Tuning a minibinder to a MerR family regulator

The binder covers a mostly helical surface of a MerR family transcriptional regulator from Chloroflexota, where a nonpolar patch lies among charged side chains.

Target sequence: MLIKELEKKTGLTRHTIRFYEKQGFLEERSFRRKENNYRDYSEEAVGYLMILKAGQAVGFTLAEIKELIDADEANDLPLQRKVEVIRQKMKDIDRKKAELDQMQTYLAQMLADKLAWIDAEEKGTAHGKICVIPGH

Starting binder, 82 residues: SFLFFLLAAAAASSSSSSRSSRRLRRIAERYLPNVTNLSDLEDAIVAIINEIFEDEDYDDEEEEELIEEAQPYFVIAFLLAL

Folding the sequences together gives this model.
């Protein structure tokens, strides 16, 4: 199938699909036609791209998902390896939670500063001449 | 337990009770309950997507909506296949 049909079947943009292709994630699921420069995609590209999309939604990287698929196809994904994959992903998620907490702390400070500035402007407008220094 | 988990997750992700959503659920239930690995998931996804596009009465926007509605099913199936 051509790129337009693949976009429709996956919901991915052609920019994203071509990016994955350039990074080596489609492999034998795409090839260049000999008579022109168009890329032709197999039905397997549909399933593969949708697994990439699903795994990313859970927090796996493209490289991690490819490794899992390759290991599964090679019959090298026994239960103990699956357990280790899950444990590592839980550690990755804990690290990301800490980063998000730090970012939220920064945003909370910025919000407080802006609200204080807004409040000062409103009181300054209401108090126009309050800061008159009486005679020394 | 897989079927129960899949149904519960799909229900939580979808707020629509439309005929399209019910058809998608029937299609997903046909292909996903027996998936236990990523290779079988790949094949099941291809089958589901091809069945969505079999109905020529849907226009491009309706097909796009069905693909988006399918995403929660694929996410849960990925977790269960892992």
């Amino acid at each position: 199938m051509l790129i337009k049909e693949l976009e429709k079947k996956t919901g991915l943009t052609r920019h994203t699909i071509r990016f994955y292709e350039k990074q080596g994630f489609l492999e034998e699921r795409s090839f260049r036609r000999k008579e022109n420069n168009y890329r032709d995609y197999s039905e397997e590209a549909v399933g593969y791209l949708m697994i990439l999309k699903a795994g990313q939604a859970v927090g796996f990287t493209l490289a991690e998902i490819k490794e899992l698929i390759d290991a599964d196809e090679a019959n090298d994904l026994p239960l103990q390896r699956k357990v280790e994959v899950i444990r590592q992903k839980m550690k990755d998620i804990d690290r990301k939670k800490a980063e998000l907490d730090q970012m939220q702390t920064y945003l909370a400070q910025m919000l407080a500063d802006k609200l204080a500035w807004i409040d000062a402007e409103e009181k300054g407008t209401a108090h126009g001449k309050i800061c008159v220094i009486p005679g020394h | 337990s897989f079927l129960f988990f899949l149904l519960a997750a799909a229900a939580a992700s979808s707020s629509s009770s439309s005929r399209s959503s019910r058809r998608l659920r029937r299609i997903a239930e046909r292909y996903l309950p027996n998936v236990t690995n990523l290779s079988d998931l790949e094949d099941a996804i291809v089958a589901i997507i091809n069945e969505i596009f079999e109905d020529e009465d849907y226009d491009d926007e309706e097909e796009e909506e069905l693909i988006e509605e399918a995403q929660p099913y694929f996410v849960i199936a990925f977790l269960l296949a892992l």

All structures and binding outcomes here come from computation, not from experiments. Each step mutates the current lead, the best binder so far. Mutations come in pairs, so their separate effects can only be inferred.

If you try S39R with V75A in the starting binder, what would you anticipate? A predicted improvement. On binder helix 3, S39 hydrogen-bonds to target D72. The longer, positive arginine keeps the backbone bond, forms a salt bridge with D72 and lies against target E73, which plausibly suits this acidic spot. On helix 4, V75 rests on target A54, which alanine only grazes. Both mutations enter the current lead.

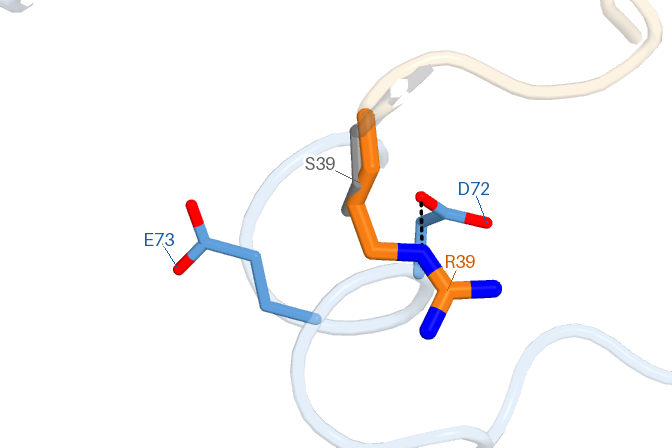
S39R beside target D72 and E73, with the old side chain gray, the new one orange and target residues blue. In every panel, a dashed line is a polar contact in that particular model; only those that persist from model to model count as bonds in the text.

Might the Q71F and L79Y variant be expected to bind more poorly? Yes, poorer binding is expected. On helix 4, F71 spreads over target M50, K53, A54 and A57 but cannot make glutamine's hydrogen bond to the K53 backbone. Y79 gives up leucine's contact with target V58, and binder E68 loses its salt bridge to K53. Broader nonpolar coverage apparently does not compensate.

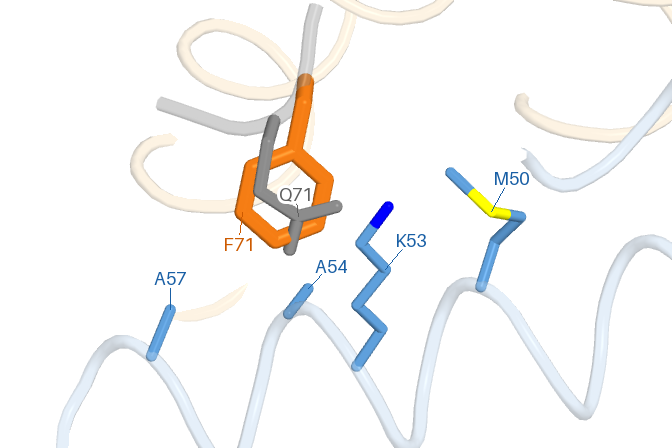
Q71F with target M50, K53, A54 and A57.

How is predicted binding affected by F53R with F78N? Very negatively in the model, which finds no reliable bound arrangement. Binder F53, on helix 3, lies against target K8 and K9, where arginine would bring like charges together. F78, on helix 4, fills a nonpolar pocket of target I51, A54, G55, V58, F60 and I65, probably a poor home for small, polar asparagine.

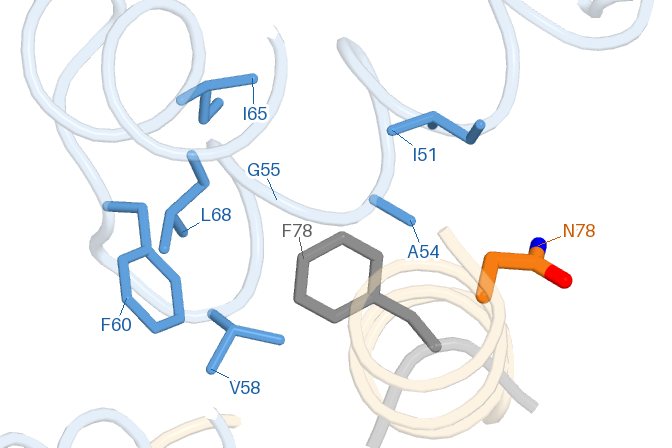
F78N with target residues including I51, V58, F60 and I65.

Would L41Q with F53V make the binder better? Probably not; it looks worse in the model. On helix 3, polar Q41 hardly reaches target I51, which leucine covers. V53 keeps target K9 but loses K8. New contacts nearby, including a hydrogen bond from binder N50 to K9, seem not to repay the lost packing.

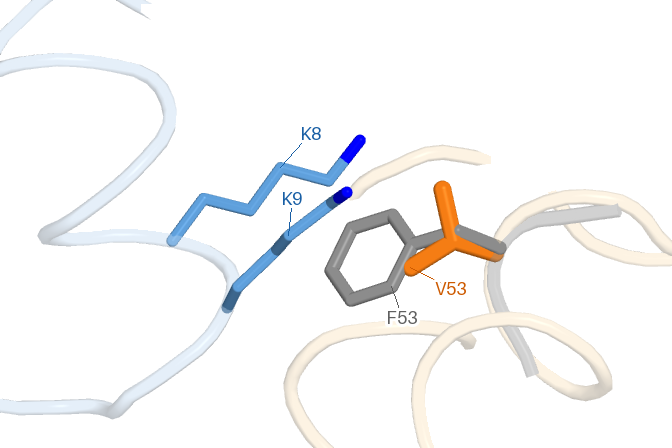
F53V with target K8 and K9.

Imagine the current lead with only L41V and E68R changed. How would its computed affinity compare? It is predicted to be lower. V41 still touches target I51, but reversing the charge at binder position 68 removes the salt bridge to target K53. That is the more obvious suspect, although binder L82 also slips off target L68.

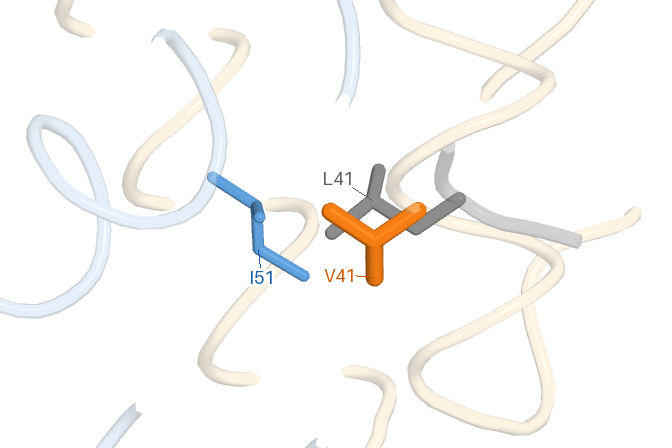
L41V with target I51.

Is the E68I and L79Y variant worth synthesizing on the strength of its predicted binding? No, it is predicted to bind worse. This time Y79 stays on target V58 and hydrogen-bonds to its backbone, while uncharged I68 finds no stable partner. The decline again fits a useful pairing between binder E68 and target K53.

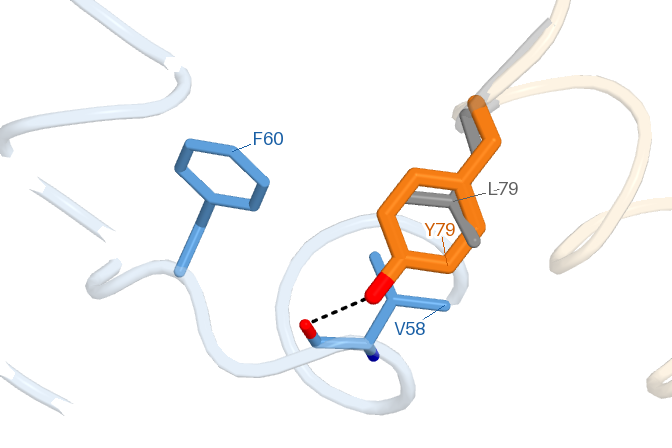
L79Y with target V58 and F60.

What would you anticipate from R39Y with N50K? A large predicted decline. Y39 keeps the backbone bond to target D72 and touches E73, but has no charge for a salt bridge. Further along helix 3, lysine loses asparagine's hydrogen bond to target E43 and, despite its opposite charge, forms no lasting replacement.

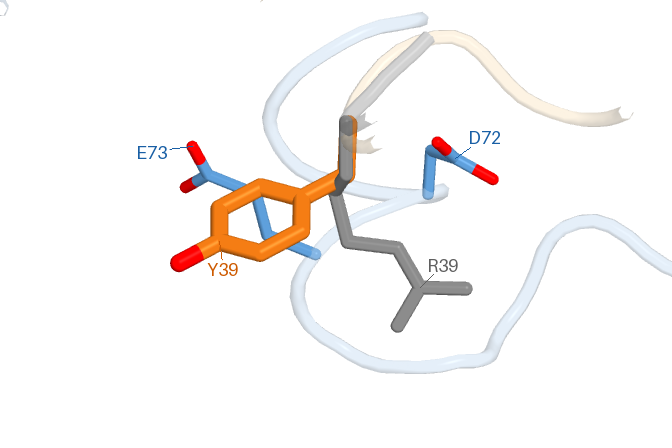
R39Y with target D72 and E73.

Might E42Y with L82W be expected to weaken binding? Yes, weaker binding is expected. On helix 3, tyrosine removes a negative charge near target E73 and adds Y48 to its target contacts, G47 and I51. At the binder's tail, tryptophan keeps target F60 and L68 and also reaches K82, V85 and I86. These apparent gains leave the decline unexplained.

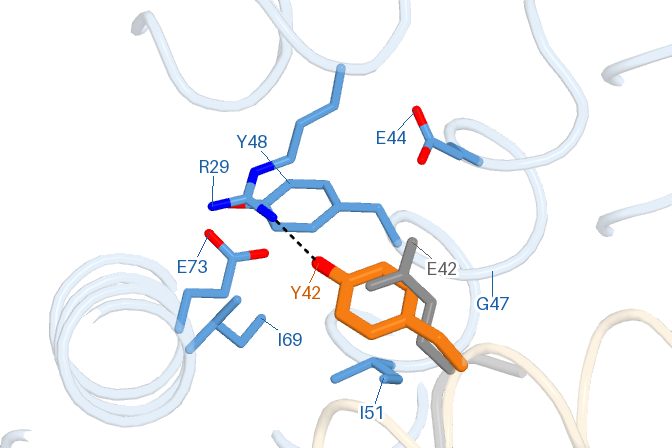
E42Y with target residues including G47, Y48, I51 and E73.

How do D60N and F74Y together affect binding? Negatively, according to the prediction. On helix 4, neutral N60 reduces a salt bridge with target K8 to a hydrogen bond. Y74 rests on target M50 as phenylalanine does, but binder E68 loses its bridge to target K53. Weaker charge pairing is a plausible cause.

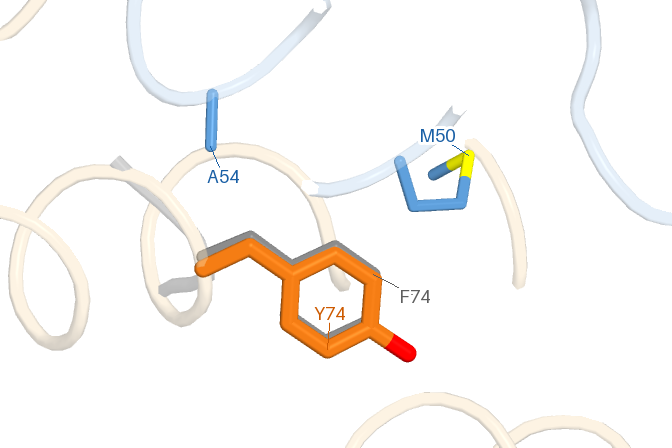
F74Y with target M50 and A54.

Would E63K with F74Q improve the binder? Probably not; the prediction is far worse. On helix 4, lysine replaces a glutamate paired with target K8, and that salt bridge disappears. Polar Q74 only brushes target M50, where the phenyl ring sits snugly. The bridge from binder E68 to target K53 goes too, so both charge pairing and packing may contribute.

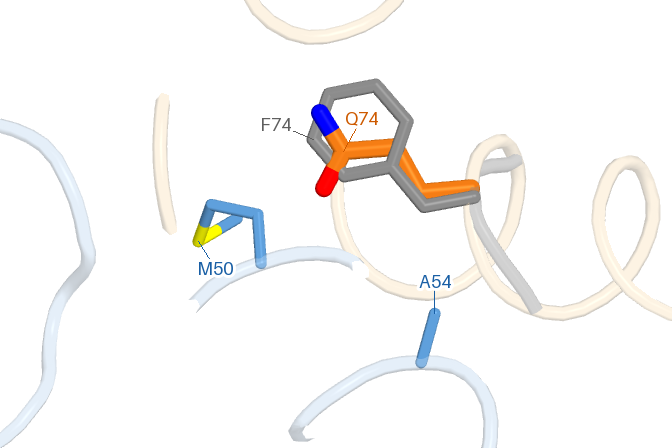
F74Q with target M50 and A54.

Picture a version differing from the current lead only by L38E and L82N. How would its modelled affinity compare? It is predicted to be much lower, with no trustworthy placement on the target. Binder L38, early in helix 3, touches target L68, I69 and D72, while L82 covers target F60 and L68. Polar replacements probably suit this greasy surface badly, and E38 could also repel D72.

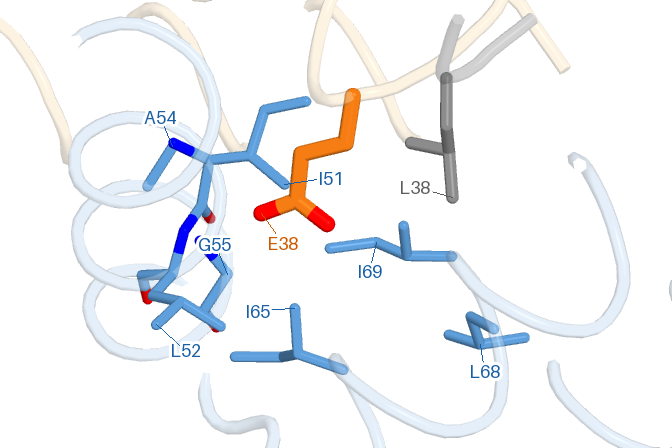
L38E, laid onto the earlier design's pose, with target residues including I65, L68 and I69.

Judging by predicted affinity, is F53S with F78H worth making? No, it is expected to bind far worse, and the model cannot settle on a complex. Serine is likely too short to cover target K8 and K9. Histidine keeps a ring at binder position 78, but a smaller, more polar one for that nonpolar pocket.

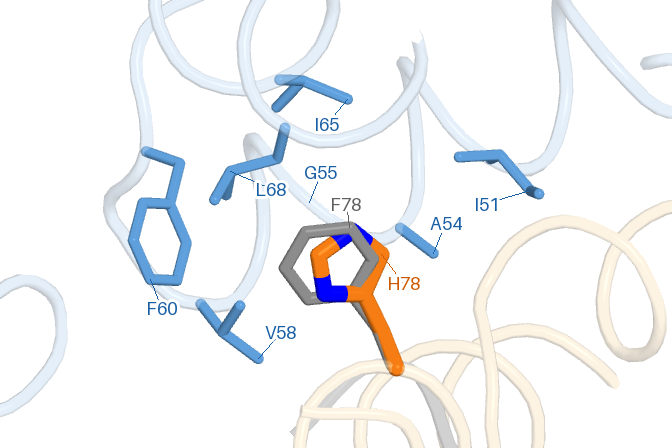
F78H with target residues including I51, V58, F60 and I65.

What outcome would you expect from N50K with F78M? A steep predicted decline, again without a dependable complex. Methionine is nonpolar but flexible, and may fill the pocket less well than a flat ring. However, N50K also belongs to an earlier sharp decline, where it costs the hydrogen bond to target E43, so F78M cannot be blamed alone.

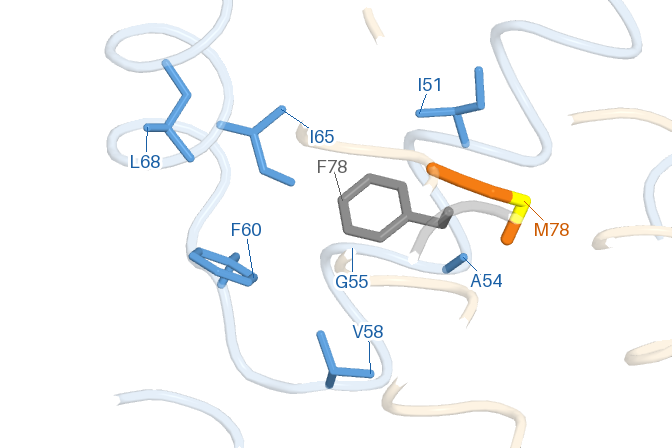
F78M with target residues including I51, V58, F60 and I65.

Might the E42R and I67V variant be expected to bind more poorly? No; it is predicted to bind better. Binder E42 sits near the like charge of target E73. Arginine turns that into a salt bridge while still lying against target G47 and I51. Tyrosine cannot form this bridge, which may help explain the different outcomes. On helix 4, V67 keeps isoleucine's contact with target K9 and adds T10. Both mutations join the current lead.

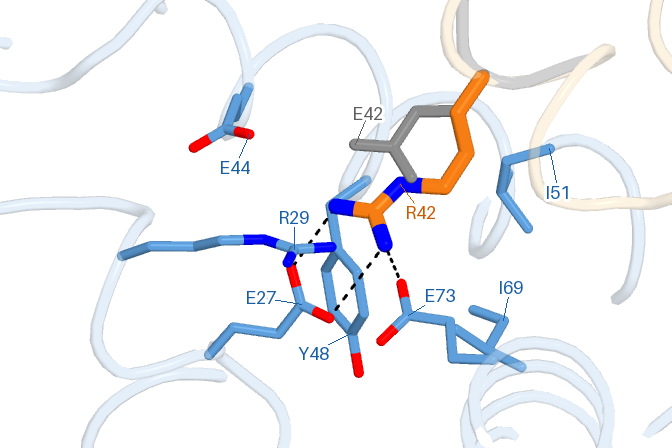
E42R with target residues including Y48, I51 and E73.

How is binding affected by N37S with Q71T? Hardly at all, by prediction. In the loop before helix 3, serine skims target D72 just as asparagine does. T71 rests against target K53 like glutamine, so the main contacts survive. The current lead stays.

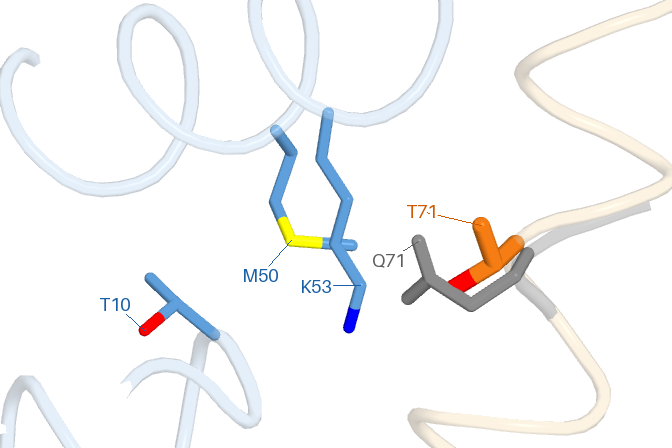
Q71T with target T10, M50 and K53.

Would A12R with A47G make the binder better? Probably not; it looks unchanged in the model. Neither position, on binder helices 1 and 3 respectively, holds a steady contact with the target before or after, which likely explains the indifference. Neither mutation is kept.

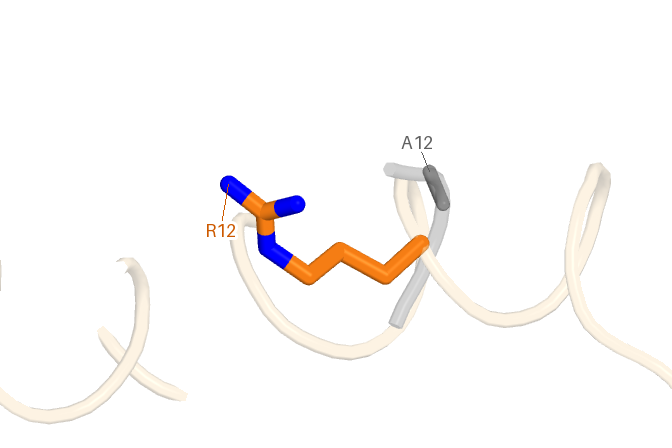
A12R, with no target residue close enough to be drawn.

Imagine the current lead carrying L66T and A81V. How would its computed affinity compare? It is predicted to be roughly the same. On helix 4, position 66 stays clear of the target. Position 81 goes from grazing target K82 to a backbone hydrogen bond with it, while binder V67 loses target K9 and F78 loses target A54. These shifts may cancel, and the pair is not adopted.

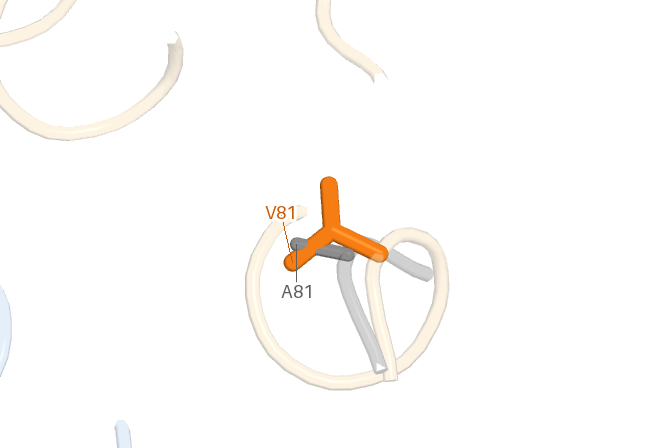
A81V, with no target residue close enough to be drawn.

The best design overall carries S39R, E42R, I67V and V75A. It is predicted to bind better than the start, with a confidently modelled interface.

Final binder: SFLFFLLAAAAASSSSSSRSSRRLRRIAERYLPNVTNLRDLRDAIVAIINEIFEDEDYDDEEEEELVEEAQPYFAIAFLLAL

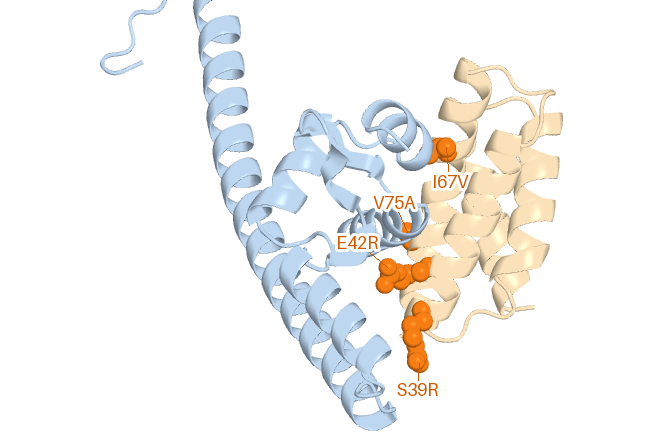
The final complex, with the target pale blue, the binder pale orange and side chains that differ from the start as orange spheres.

The predictions favor a nonpolar core on binder helices 3 and 4 and the tail: F78 in the pocket around target I51, V58, F60 and I65, leucines 38 and 82 around target L68, L41 on target I51, F74 on target M50, and F53 along target K8 and K9. Around that core they favor complementary charges, with binder arginines 39 and 42 facing target D72 and E73, binder D60 and E63 facing target K8, and binder E68 facing target K53. Binder N50 supplies a hydrogen bond to target E43.

Within the limits of paired mutations, the predictions argue against smaller or polar core residues, against neutralizing or reversing paired charges, and against assuming that a bigger aromatic side chain helps simply because it touches more of the target.